# Fitting a nanobody to a Hyphomicrobiales transmembrane protein

A protein surface that mixes charges, greasy side chains and exposed backbone poses an awkward problem: a binder must cover the nonpolar parts without stranding polar groups that water had satisfied. Here that surface was a set of strands and loops on a transmembrane protein from Hyphomicrobiales, and the binder was a nanobody. All structures and binding effects described here, however plausible, were computed and not measured.

Target sequence, possibly a single domain: MWRGSANIGLMCIGLLYLTAEVQGQAMTPMRGEITSYADEFAVRVAPHNPYRHRIEVAIRVYDEKFRPIRARVSDSRIGLAGGATRRVLVIVPFEGTRNRRVRICAESIPYPKATTRIRAQICGRFMARRVQ

Starting nanobody: QVKLEESGGGSVQTGGSLRLTCAASGRIFELIDLGWFRQAPGKEREFVSGINFFTNKKGYADSVKGRFTISRDNAKNTVDLQMNSLKPEDTAIYYCAAVVVVIDDGKITSKQYWGQGTQVTVSS

Numbering runs sequentially along each chain, not by an antibody scheme. Every mutation was in the binder, and each design was built on and compared with the best so far, called the template.

## Polar contacts at target Tyr37 and Arg44

The first design was Asp33Asn + Gln112Glu. Asp33, in CDR1, lay against target Tyr37 and hydrogen-bonded to its backbone, while Gln112, in CDR3, also hydrogen-bonded to that tyrosine. With these mutations, the binder was predicted to bind less tightly. Asn33 added a bond to the target Thr35 backbone, but Glu112 left Tyr37 for a salt bridge with target Arg129, and binder Ser110 lost hold of Thr35. The new contacts apparently did not repay the lost ones.

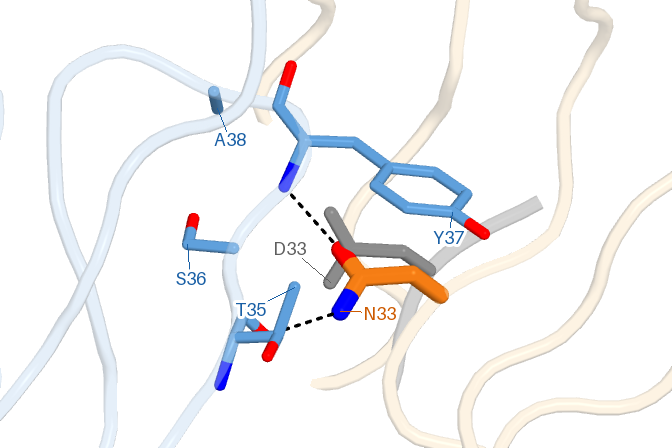
Asp33Asn beside target Thr35, Ser36 and Tyr37, with the old side chain gray, the new one orange and target residues blue. Throughout, dashed lines are the polar contacts of just the one model drawn; the text follows the consensus of the predictions, so the two can differ.

In Glu30Trp + Thr55Val, CDR1's Glu30 had formed a salt bridge with target Arg44, and CDR2's Thr55 had touched target Ile91. With both in place, predicted binding was far weaker. No reliable pose emerged, so the new contacts were unknown. Losing the charge or the hydroxyl, or adding tryptophan's bulk, could have been responsible.

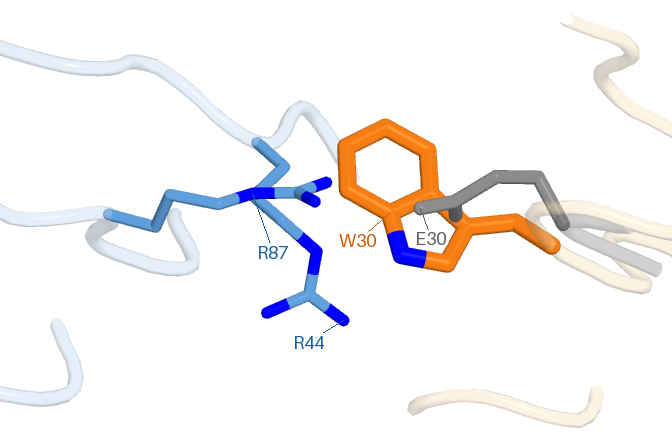
Glu30Trp overlaid on the earlier pose, near target Arg44 and Arg87.

## CDR2 and the surroundings of target Tyr37

Next came Phe54Ile + Asp104Thr. Phe54, in CDR2, rested on target Ala42, Arg44 and Leu89, whereas Asp104, in CDR3, had no lasting contact. This variant was predicted to gain affinity, and it became the template. Ile54 kept Ala42 and Leu89 but released Arg44, and Thr104 remained unengaged. A smaller aliphatic group may have suited that nonpolar patch, although the gain could not be assigned to either mutation.

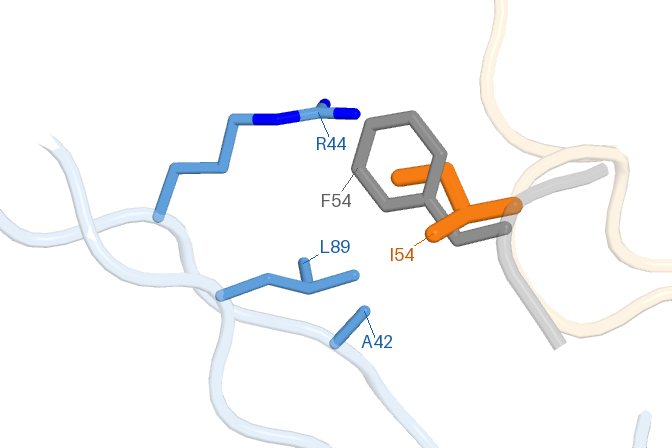
Phe54Ile with target Ala42, Arg44 and Leu89.

Lys57Phe + Gln112Ser changed a CDR2 lysine lying against target Glu40 and the glutamine bonded to target Tyr37. The computed effect was strongly unfavorable, and the binder had no dependable placement. Phenylalanine offers nothing to a carboxylate, and serine was probably too short to reach the tyrosine.

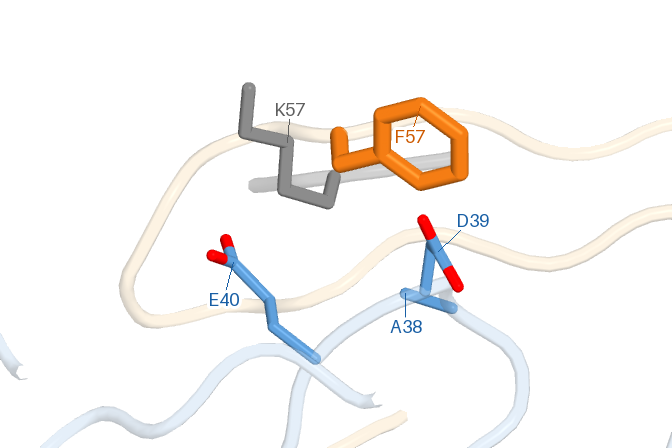
Lys57Phe with target Ala38, Asp39 and Glu40.

In Gly59Ser + Ser110Ile, CDR2's Gly59 had only grazed target Tyr37 and Ala38. CDR3's Ser110 had hydrogen-bonded to the backbone of target Glu33 and Thr35 and nestled against Ile34. Introducing the pair sharply lowered predicted affinity and left the pose uncertain. Isoleucine lacks a hydroxyl to offer that backbone, though serine might also have crowded position 59.

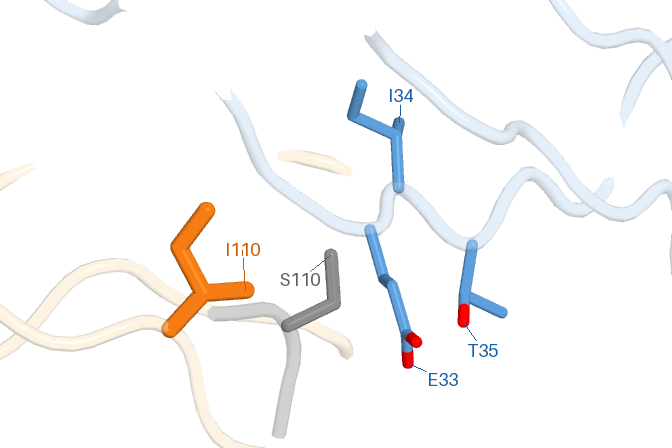
Ser110Ile overlaid on the earlier pose, beside target Glu33, Ile34 and Thr35.

Lys57Glu + Ala98Tyr altered the lysine beside target Glu40 and a CDR3 alanine that brushed target Tyr37. The modelled binder held the target much less tightly, with no trustworthy pose. Glutamate would have faced like charges at target Asp39 and Glu40, and tyrosine may not have fitted in alanine's space.

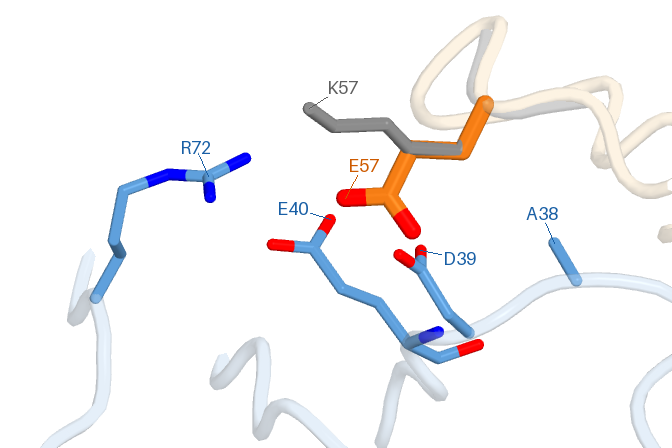
Lys57Glu overlaid on the earlier pose, with target Asp39, Glu40 and Arg72.

Gly35Arg + Ile103Pro replaced a CDR1 glycine just touching target Tyr37 and a CDR3 isoleucine with no steady partner. Predicted binding was far weaker than for the template, and the complex could not be modelled with confidence. Arginine may have crowded the tyrosine, or proline may have distorted the loop.

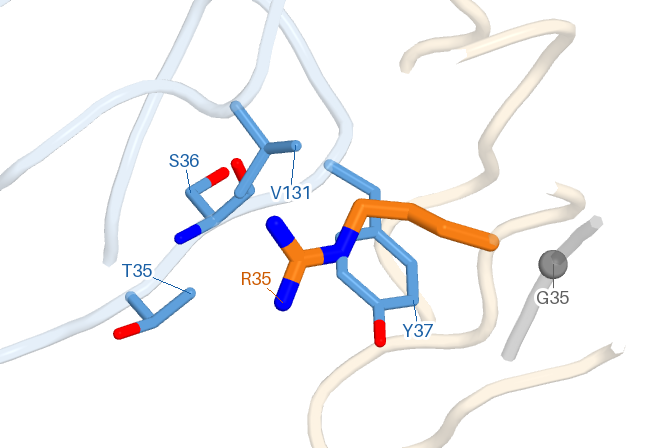
Gly35Arg overlaid on the earlier pose, near target Thr35, Tyr37 and Val131.

## CDR3 and CDR1 along target Pro29 to Tyr37

In Lys107Tyr + Gln112Glu, CDR3's Lys107 had pressed against target Arg31, placing like charges together, and Gln112 had held target Tyr37. The variant was expected to lose a great deal of affinity. Tyr107 lay on target Arg31 and Gly32, but Glu112 found no steady partner, and binder Ala97 slipped off Tyr37. Both designs containing Glu112 had now lost the bond to Tyr37 and fared worse, which cast suspicion on that mutation.

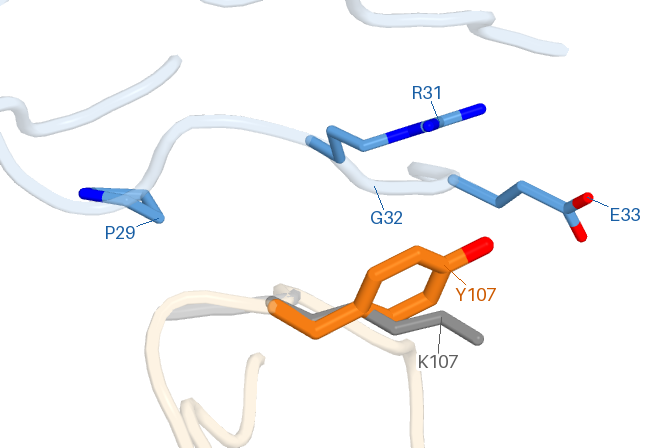
Lys107Tyr with target Arg31, Gly32 and Glu33.

Ala97Met + Ile108Tyr enlarged two CDR3 residues. Ala97 sat against target Tyr37, while Ile108 touched target Pro29 and Phe126 and paired its backbone with Arg31 and Glu33. The predicted effect was very unfavorable, and no convincing pose was found. Either larger side chain could have pushed the loop away from the target.

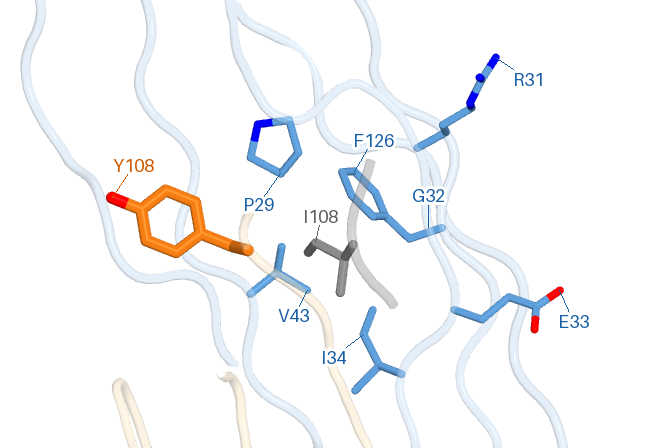
Ile108Tyr overlaid on the earlier pose, among target Pro29, Ile34, Val43 and Phe126.

Asp33Tyr + Leu34Phe changed neighbors in CDR1. Asp33 contacted target Ser36 and bonded to the Tyr37 backbone, while Leu34 hardly reached Tyr37. Introducing the two rings greatly lowered modelled affinity, leaving the binder's position unresolved. Tyrosine probably could not reproduce aspartate's short-range bond, and phenylalanine may have disturbed the nanobody's own packing.

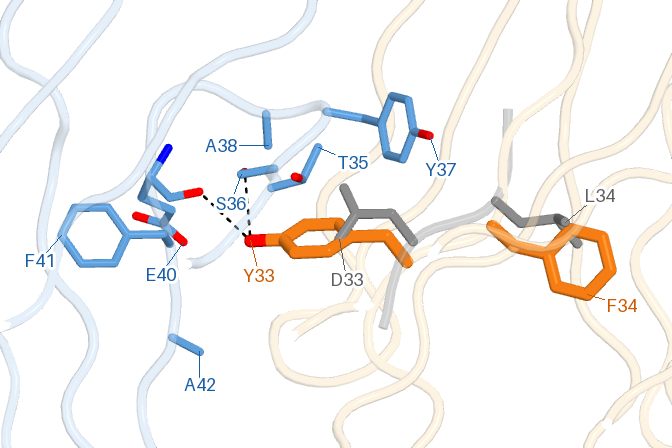
Asp33Tyr + Leu34Phe near target Thr35, Ser36, Tyr37 and Ala38.

In Gly106Ala + Ser110Ile, CDR3's Gly106 had made a backbone-to-backbone bond with target Met30, and Ser110 had gripped target Glu33 and Thr35. The binder was predicted to bind far less tightly, again without a credible pose. Two large losses with Ser110Ile suggested that the serine mattered, although alanine could also have strained a turn that needed glycine.

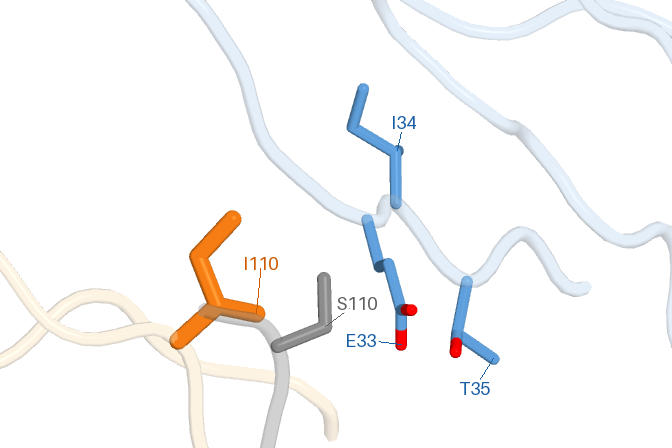
Ser110Ile on the earlier pose, alongside target Glu33, Ile34 and Thr35.

## The target Pro29 patch and the Ser36 region

Ile32Thr + Ile108Leu changed a CDR1 residue with no regular contact and the isoleucine on target Pro29 and Phe126. Predicted binding was stronger, and this design became the template. Thr32 grazed target Thr35, while Leu108 exchanged Phe126 for Ile34 and kept Pro29 and its backbone bonds. Binder Ile103 reached Pro29, and Lys107 traded its like-charge approach to target Arg31 for a salt bridge with target Glu33. A better-seated CDR3 was a plausible explanation, but neither mutation was tested alone.

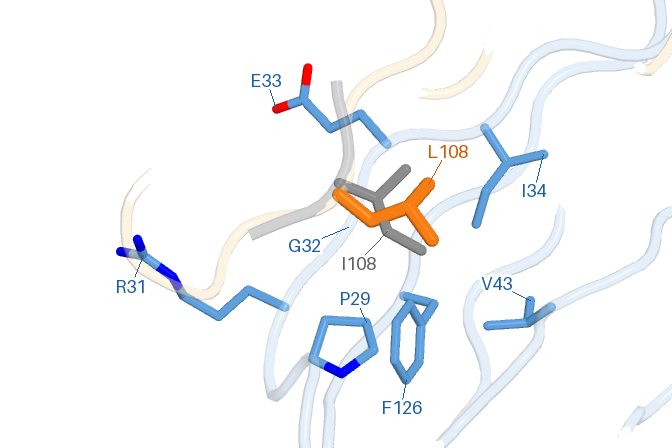
Ile108Leu with target Pro29, Ile34, Val43 and Phe126.

In Val99Ile + Leu108Gln, CDR3's Val99 had covered target Thr35 and Tyr37, and Leu108 had touched target Pro29 and Ile34. The variant was predicted to keep roughly the template's affinity and was not carried forward. Ile99 added target Ser36, while Gln108 lost Ile34 but retained Pro29 and the backbone bonds. Gains and losses may have cancelled, or backbone pairing may have mattered more at 108 than hydrophobicity.

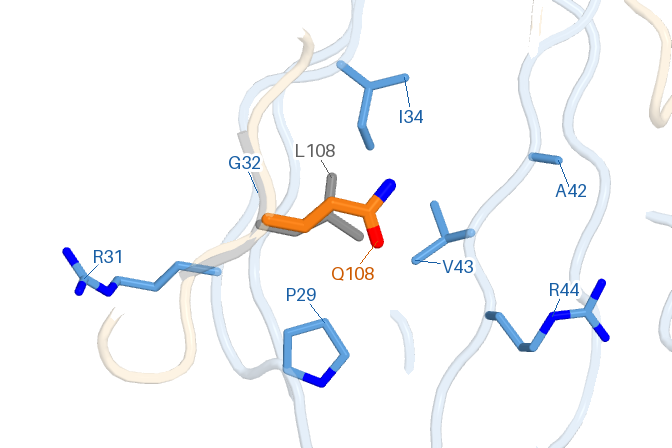
Leu108Gln with target Pro29, Arg31, Ile34 and Val43.

Asn52Ile + Ala98Asn replaced a CDR2 asparagine hydrogen-bonded to target Ser36 and the alanine at the edge of target Tyr37. The computed effect was strongly unfavorable. The binder adopted a different pose, with Ile52 on target Ala38 and Ile91 and Asn98 lacking a steady partner. Losing the Ser36 bond may have freed it to shift, though position 98 could also have contributed.

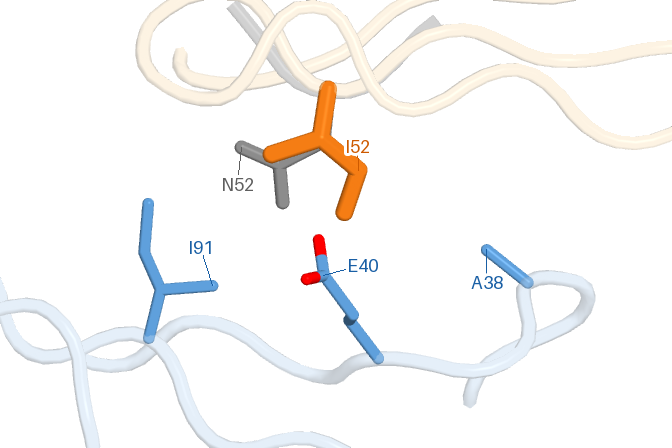
Asn52Ile near target Ala38, Glu40 and Ile91, with the old binder overlaid on the new pose.

In Asp33Asn + Lys107Tyr, Asp33 had bonded to target Ser36 and the Tyr37 backbone, while Lys107 had touched target Arg31 and formed a salt bridge with Glu33. Introducing the pair raised predicted affinity, and both mutations were kept. Asn33 bonded to the backbone of target Thr35 and Tyr37, plausibly because an amide can both donate and accept. Tyr107 lay on target Arg31 and Gly32 and hydrogen-bonded to Glu33, without bringing a positive charge near the arginine. Each mutation had earlier fared worse alongside Gln112Glu, further implicating Glu112, although the templates differed.

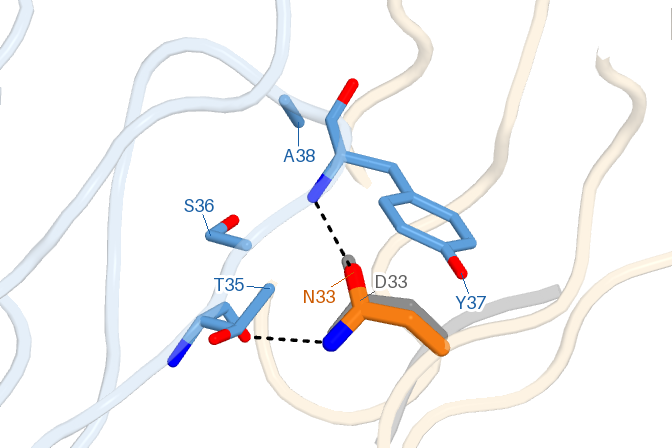
Asp33Asn with target Thr35, Ser36, Tyr37 and Ala38.

## The whole interface

That design was the best overall, with a confidently modelled interface and far better predicted binding than the starting nanobody. It carried Ile32Thr + Asp33Asn + Phe54Ile + Asp104Thr + Lys107Tyr + Ile108Leu.

Final nanobody: QVKLEESGGGSVQTGGSLRLTCAASGRIFELTNLGWFRQAPGKEREFVSGINFITNKKGYADSVKGRFTISRDNAKNTVDLQMNSLKPEDTAIYYCAAVVVVITDGYLTSKQYWGQGTQVTVSS

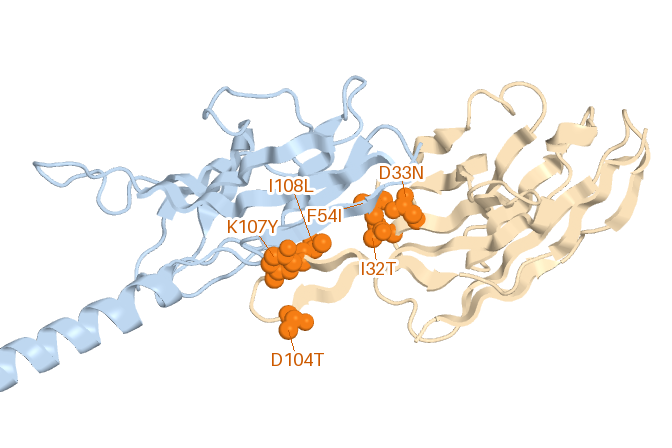
The final complex, with the target pale blue, the binder pale orange and side chains that differ from the start as orange spheres.

The predictions favored a binder that enclosed target Tyr37, using framework Phe37 and Phe47, compact Ala97 and Val99, and hydrogen bonds from Asn33 and Gln112. They also favored CDR3 running along the target backbone from Met30 to Thr35, with glycine at 106, a medium-sized residue such as leucine at 108 and serine's hydroxyl at 110. Binder Tyr107 suited the mixed charges of target Arg31 and Glu33. In CDR2, the preferred arrangement placed polar Asn52 at target Ser36, aliphatic Ile54 on target Ala42 and Leu89, and Lys57 beside target Glu40.

Because mutations came in pairs, the cautions remained inferences. The predictions argued against replacing binder Gln112, Ser110 or Lys57, removing the polar group at 52, or adding bulk to the small residues around target Tyr37.